# Reading a minibinder interface on a C40 peptidase

The target is a C40 family peptidase from Arthrobacter.

Target sequence: MAAAVSYARARVGAPYFYQWGGNGPRGYDCSGLVQQAFASGGISLPRTASAQFYAAQSHVPLSQAQFGDLVFWGEGAGIWHVAIYVGNNTVVNALNPSQGILEVNLANMSGMGALNPLAARF

Starting 91-residue minibinder: DEEEEKLIKEFSEEFKEYFSEETVKEIVEVLRKNFKGATVEEILEAFREAVEFLKSKGIPLSKTISPGTFQAAVFPLISYFLEKQGFKFVQ

Co-folded model of the target and the binder:
Amino acid sequence: MAAAVSYARARVGAPYFYQWGGNGPRGYDCSGLVQQAFASGGISLPRTASAQFYAAQSHVPLSQAQFGDLVFWGEGAGIWHVAIYVGNNTVVNALNPSQGILEVNLANMSGMGALNPLAARF
Amino acid sequence: DEEEEKLIKEFSEEFKEYFSEETVKEIVEVLRKNFKGATVEEILEAFREAVEFLKSKGIPLSKTISPGTFQAAVFPLISYFLEKQGFKFVQ
């Protein structure tokens, strides 16, 4: 968990950026960042956000999310965003082209809607 | 190539409210690299399905979701629809 979060945090800001289909070394999409972050900690994840949700060994209520859990937007086949929880209601994620890769409090993401009630724990 | 460009232009005009032609081209180019064997037509159909899916869930351009976030949300869904059709995502 610490390795994955450290990897993701190291990608916040320039020269790293959001890139559709990206999984490094500098451009990432949401699930590409998660995949590479977890790979740095020895955990091989599937490429897509939906598959990452279902690859987890356990799912917990989002209110019980812990450092290193995955947080999702959408449900089932309609999962369209994923982020890594870093504590204090905050995630690190590759969000979109204009905002890039950043840490953001979930309260500031409420306008996105569709927050999944389950976090994924590996 | 010229037929592919025509398809992209027609798609871009249909969905100009959400994407510029340049953005559509960028997304299609990435998906062609990542989904071996998928034609531009197959990619654009999955792209249309992804856009219509988000719209059906009330996730259009609005005060509550930015255009950039809508565009970012579409990509994972296109990939999902292509995988359901039997194409494999490769890096």

The target's site includes aromatic Tyr18, Trp20 and Trp80, charged Asp29 and Arg47, and polar Ser31, Asn96 and Ser98. All structures and binding outcomes here are predictions from modeled interfaces, not measurements.

Each mutant is made from and compared with the baseline, the best design so far. Residues belong to the binder unless marked as the target's.

## Mutant 1

Q: Asn34, in helix 2, grazes target Gly21. Is p.Asn34Tyr an upgrade?

A: No, more of a predicted sidegrade, so the baseline stays. Tyrosine rests against target Gly21, but this contact apparently adds little.

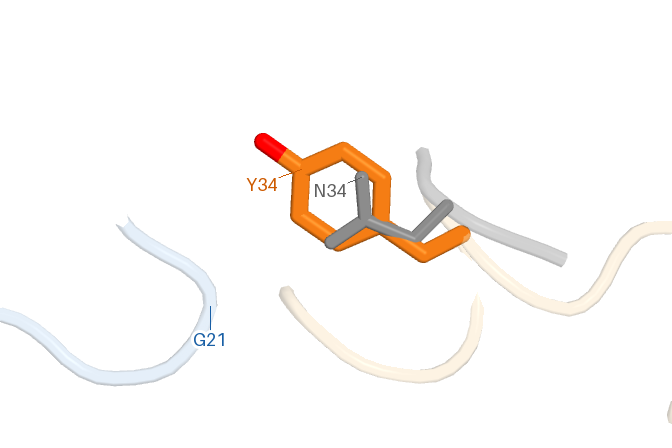
Substitution p.Asn34Tyr beside target Gly21, with the old side chain gray, the new one orange and the target blue. The close-ups each come from a single predicted structure, whose polar contacts are dashed; the discussion ignores those that don't recur across predictions.

## Mutant 2

Q: Glu83, in helix 4, lightly contacts target Thr48. Is p.Glu83Leu bad news for binding?

A: Yes, predicted binding suffers greatly. No reliable binding arrangement emerges. Glutamate's polarity may matter, though its slight contact doesn't explain so large a loss.

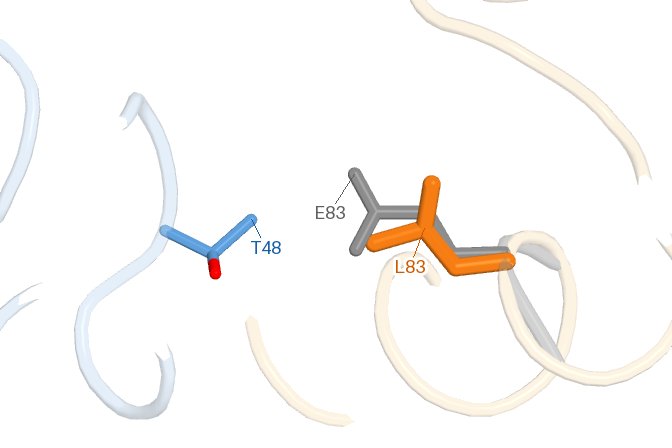
Substitution p.Glu83Leu overlaid on the baseline pose, near target Thr48.

## Mutant 3

Q: Glu26 and Val30 (helix 2) touch target Trp20, Leu77 (helix 4) meets target Gly78 and Trp80, and terminal Gln91 hydrogen-bonds to target Gly21 and Asn23. Do p.Glu26Asn, p.Val30Thr, p.Leu77Val and p.Gln91Lys make a stronger or weaker binder?

A: Much weaker, as modeled, with the binder's placement uncertain. Lysine may repel target Arg47 and shorter side chains may loosen packing, but no single cause is isolated.

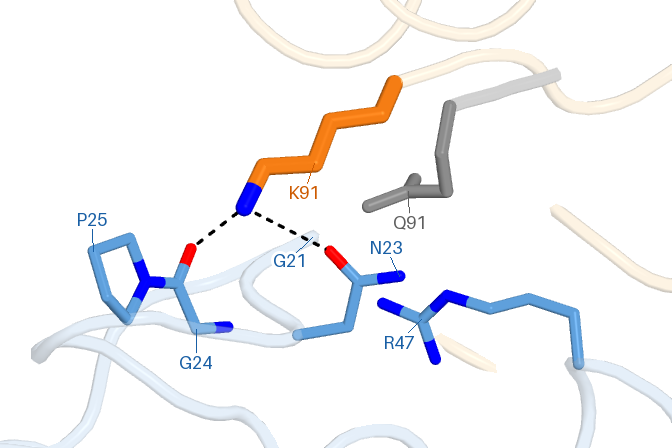
Substitution p.Gln91Lys with target Gly21, Asn23 and Arg47.

## Mutant 4

Q: Loop residue Phe89 lies against target Arg47. Is p.Phe89Gln an upgrade?

A: No, a large predicted downgrade, with no convincing complex. An aromatic ring probably offers arginine a broad face that glutamine cannot replace.

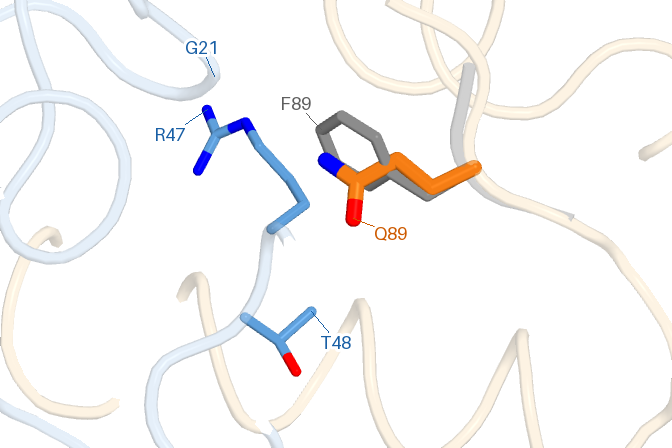
Substitution p.Phe89Gln overlaid on the baseline pose, near target Gly21, Arg47 and Thr48.

## Mutant 5

Q: Glu26 and helix 4's Gln71 touch target Trp20, Pro76 meets target Trp80, and Gln91 contacts target Gly21, Asn23 and Arg47. Are p.Glu26Arg, p.Gln71Lys, p.Pro76Thr and p.Gln91Phe bad news?

A: Yes, computed binding drops sharply, and the pose is unresolved. Phenylalanine lacks glutamine's hydrogen-bonding amide, one possible cause among several.

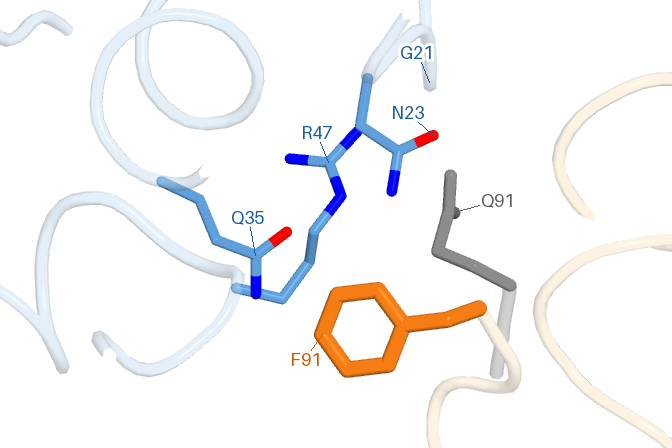
Substitution p.Gln91Phe overlaid on the baseline pose, near target Gly21, Asn23 and Arg47.

## Mutant 6

Q: Loop residues Ile59 and Ser66 respectively touch target Trp80 and graze target Asn96. In helix 4, Gly68 skims target Asn96 and Pro97, while Ala72 meets target Tyr18 and Asn96. Do p.Ile59Tyr, p.Ser66Asn, p.Gly68Asn and p.Ala72Tyr strengthen or weaken binding?

A: They greatly weaken predicted binding, leaving no dependable pose. All four add bulk, so crowding is plausible.

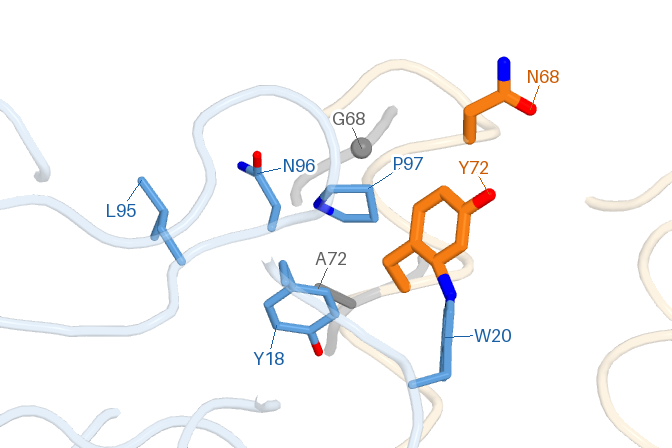
Substitutions p.Ala72Tyr and p.Gly68Asn with target Tyr18, Asn96 and Pro97.

## Mutant 7

Q: Gly68, early in helix 4, only brushes target Asn96 and Pro97. Is p.Gly68Asp an upgrade?

A: Yes, a large predicted upgrade, and it becomes the baseline. Aspartate sits against both residues and hydrogen-bonds to target Ser98's backbone and side chain, probably anchoring that loop. Elsewhere, Phe53 gains contact with target Trp80, and Lys57 forms a salt bridge with target Glu75.

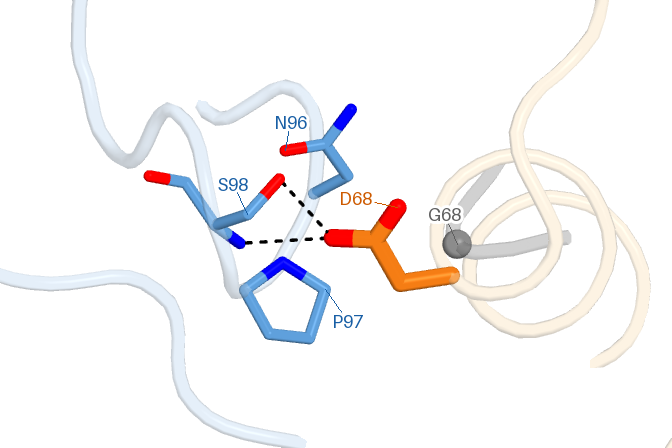
Substitution p.Gly68Asp with target Asn96, Pro97 and Ser98.

## Mutant 8

Q: Thr64 (loop) grazes target Gly111, and Ser79 (helix 4) grazes target Thr48. Pro76 contacts target Trp80, and Phe89 meets target Arg47 and Thr48. Are p.Thr64Lys, p.Pro76Glu, p.Ser79Ala and p.Phe89Tyr bad news?

A: No, good news: predicted binding rises, and all four join the baseline. Glu76 touches target Cys30, Ala49 and Trp80, hydrogen-bonding to the target's Ser31 and Ala49 backbone. Tyr89 keeps its ring contacts and adds a hydrogen bond to target Arg47, while Lys64 and Ala79 remain peripheral. The new bonds may outweigh repulsion between Glu76 and nearby target Asp29, but no substitution earns the credit alone.

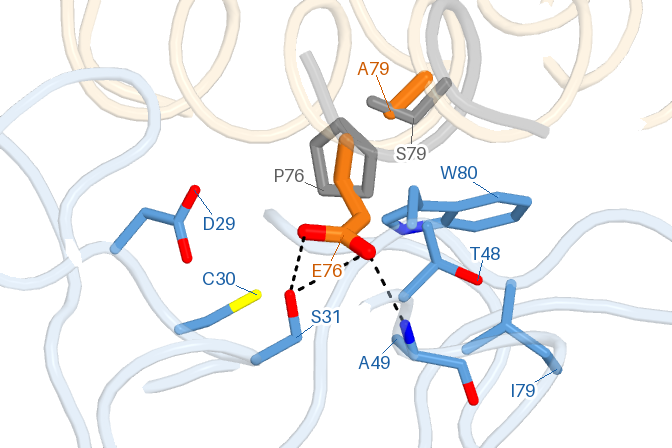
Substitutions p.Pro76Glu and p.Ser79Ala with target Asp29, Ser31, Thr48, Ala49 and Trp80.

## Mutant 9

Q: Ile27 (helix 2) touches target Trp20, and Ala73 (helix 4) touches target Trp80. Asp68 and Glu76 hydrogen-bond to target Ser98 and Ser31, respectively. With p.Ile27Val, p.Asp68Gln, p.Ala73Leu and p.Glu76Val, is the binder stronger or weaker?

A: Far weaker in the prediction, with no trustworthy placement. Removing both carboxylates may disrupt polar anchoring, and leucine may crowd target Trp80.

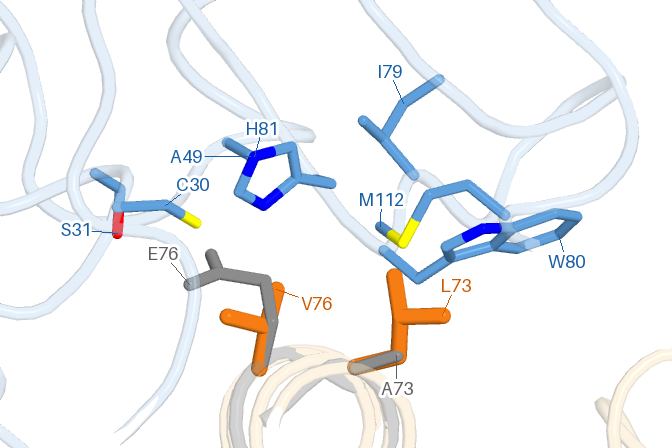
Substitutions p.Glu76Val and p.Ala73Leu overlaid on the baseline pose, near target Ser31, Ala49 and Trp80.

## Mutant 10

Q: Thr23 (helix 2) grazes target Trp20, which Gln71 contacts. Lys57 (helix 3) meets target Trp80, and Ala72 meets target Tyr18. Are p.Thr23Asp, p.Lys57Glu, p.Gln71Ser and p.Ala72Pro an upgrade?

A: No, a predicted downgrade. Asp23 and Ser71 contact target Trp20 and Pro72 adds target Asn96, but Glu57 merely brushes target Glu75, and Val30 and Ile65 lose their packing. Like charges or proline strain in helix 4 could contribute.

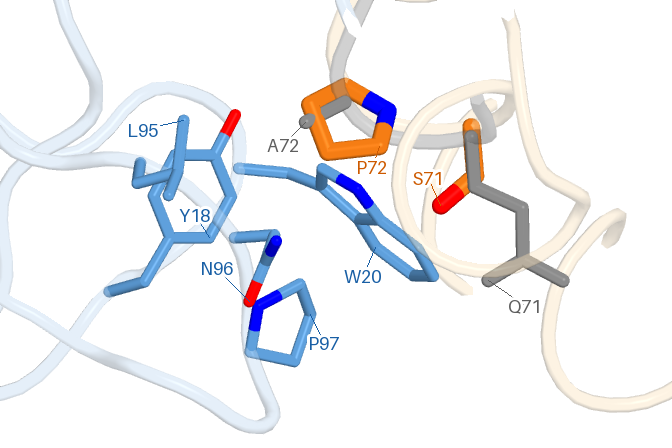
Substitutions p.Ala72Pro and p.Gln71Ser with target Tyr18, Trp20 and Asn96.

## Mutant 11

Q: Asp68 hydrogen-bonds to target Ser98, and Gln91 to target Gly21, Asn23 and Arg47. Gln71 touches target Trp20, and Tyr80 (helix 4) covers target Ser50, Ala77 and Gly78. Are p.Asp68Thr, p.Gln71Leu, p.Tyr80His and p.Gln91Glu bad news?

A: Yes, modeled binding suffers. Thr68 still bonds to target Ser98, Leu71 retains target Trp20, and His80 bonds to target Ser50 and Ala77. Glu91, however, only skims target Asn23, so its lost hydrogen bonds are a possible cause.

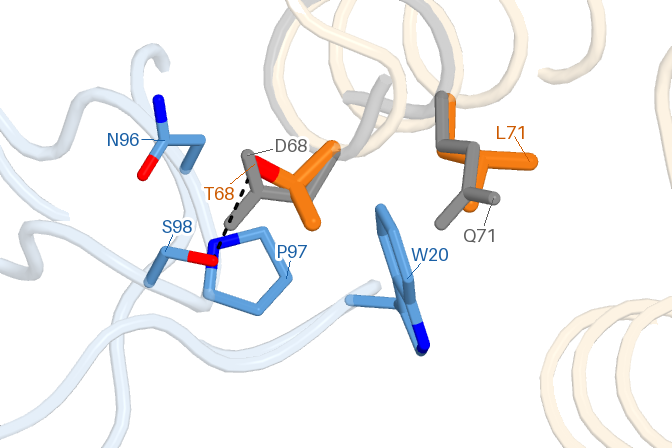
Substitutions p.Asp68Thr and p.Gln71Leu with target Trp20, Asn96, Pro97 and Ser98.

## Mutant 12

Q: Asn34 has only marginal contact with target Gly21. Does p.Asn34Lys give a stronger or weaker binder?

A: Neither; predicted binding is comparable, and the baseline stands. Lysine grazes target Gly21 and Asn23. Glu83 loses packing against target Thr48, and Gln91 loses its bond to target Gly21 and packing against target Asn23, suggesting these contacts are dispensable here.

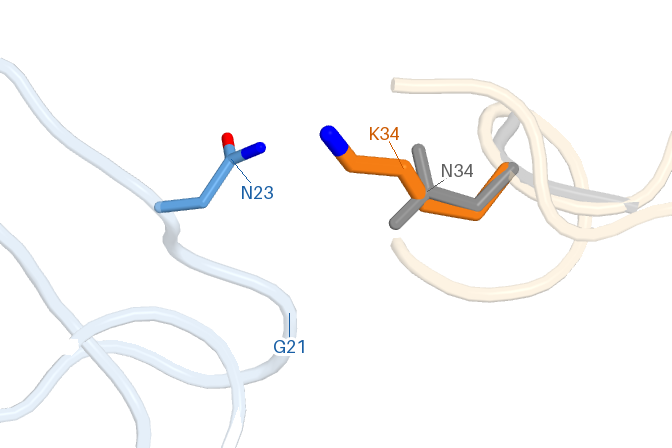
Substitution p.Asn34Lys with target Gly21 and Asn23.

## Mutant 13

Q: Gln71 lies against target Trp20. Is p.Gln71Arg an upgrade?

A: No, a computed sidegrade, and it is not kept. Arginine preserves the contact, and Ala72 regains target Asn96. Either long side chain seems adequate beside the ring.

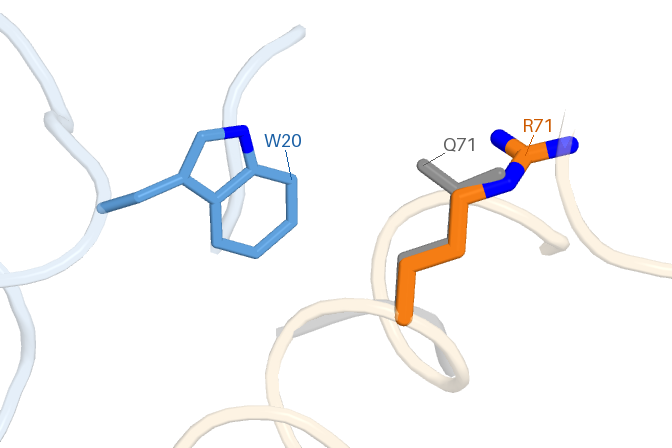
Substitution p.Gln71Arg with target Trp20.

## Mutant 14

Q: Val30 also rests on target Trp20. Is p.Val30Thr bad news for binding?

A: No, the prediction is neutral, and valine stays. Similarly shaped threonine only brushes target Trp20 and Gly21. This tolerance suggests that other substitutions drive Mutant 3's loss, although the baselines differ.

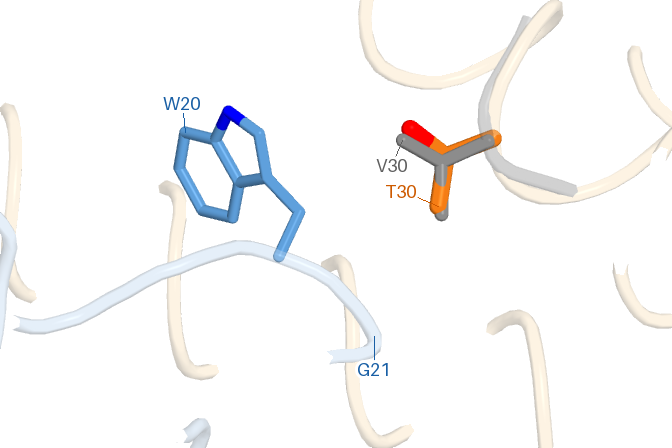
Substitution p.Val30Thr with target Trp20 and Gly21.

## Mutant 15

Q: Phe53 (helix 3) and Leu77 contact target Gly78 and Trp80, Phe75 (helix 4) meets target Trp20 and Gly21, and Glu76 bonds to target Ser31 and Ala49. Do p.Phe53Tyr, p.Phe75Pro, p.Glu76Leu and p.Leu77Met make a stronger or weaker binder?

A: Much weaker, as predicted, and new contacts cannot be assigned reliably. Proline may distort helix 4, and leucine cannot reproduce glutamate's hydrogen bonds.

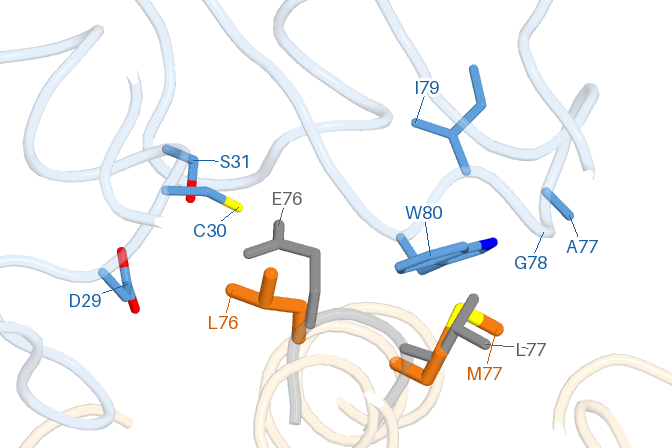
Substitutions p.Glu76Leu and p.Leu77Met with target Ser31, Gly78 and Trp80.

## Mutant 16

Q: Asn34 grazes target Gly21, Leu54 (helix 3) touches target Trp80, Glu76 bonds to target Ser31 and Ala49, and Tyr80 covers target Ser50, Ala77 and Gly78. Are p.Asn34Thr, p.Leu54Tyr, p.Glu76Met and p.Tyr80Leu an upgrade?

A: No, a large predicted downgrade. Thr34 has no consistent partner, Tyr54 adds a bond to target Met112's backbone, and Leu80 loses target Ala77. Met76 packs without glutamate's hydrogen bonds, while Lys57 and Gln91 shed contacts. Packing may be a poor replacement for polar anchoring, though the causes are entangled.

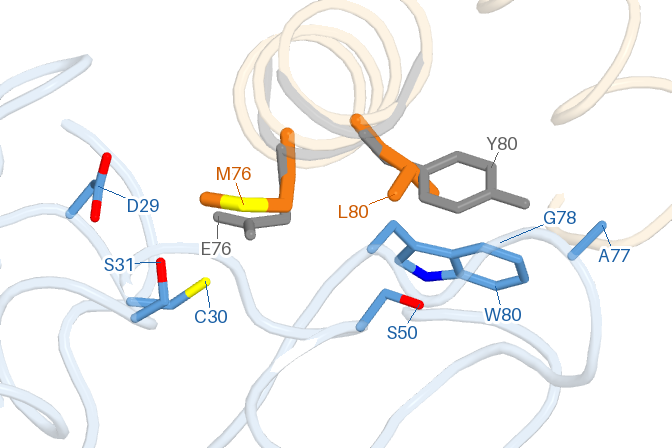
Substitutions p.Glu76Met and p.Tyr80Leu with target Asp29, Ser31, Ser50 and Trp80.

## What this target wants

The overall best is Mutant 8, predicted to bind far better than the start. It carries p.Thr64Lys, p.Gly68Asp, p.Pro76Glu, p.Ser79Ala and p.Phe89Tyr.

Final sequence: DEEEEKLIKEFSEEFKEYFSEETVKEIVEVLRKNFKGATVEEILEAFREAVEFLKSKGIPLSKKISPDTFQAAVFELIAYFLEKQGFKYVQ

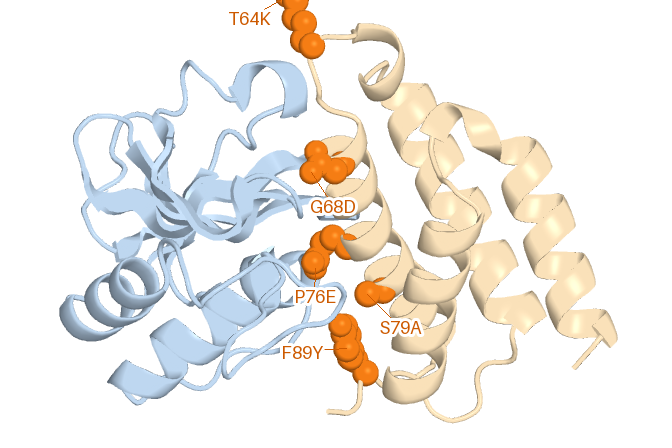
The final complex, with the target pale blue, the binder pale orange and side chains that differ from the start as orange spheres.

The predictions favor polar anchors around two well-covered tryptophans. Ile27 and Phe75 help enclose target Trp20, while Phe53, Leu54, Ile59, Ala73 and Leu77 give target Trp80 hydrophobic neighbors, though none is tested alone.

The clearest preferences are aspartate at 68, facing target Ser98, an aromatic ring at 89, against target Arg47, and glutamate over leucine at 83, which hydrogen-bonds to target Thr48 in the final model. Grouped substitutions also support hydrogen-bonding Glu76 and Gln91. Positions 30, 34 and 71 tolerate the single substitutions tried, without gain.

The predictions argue against removing the polar anchors or the ring at 89 and, more tentatively, against bulk at 72 or 73 and proline at 72 or 75.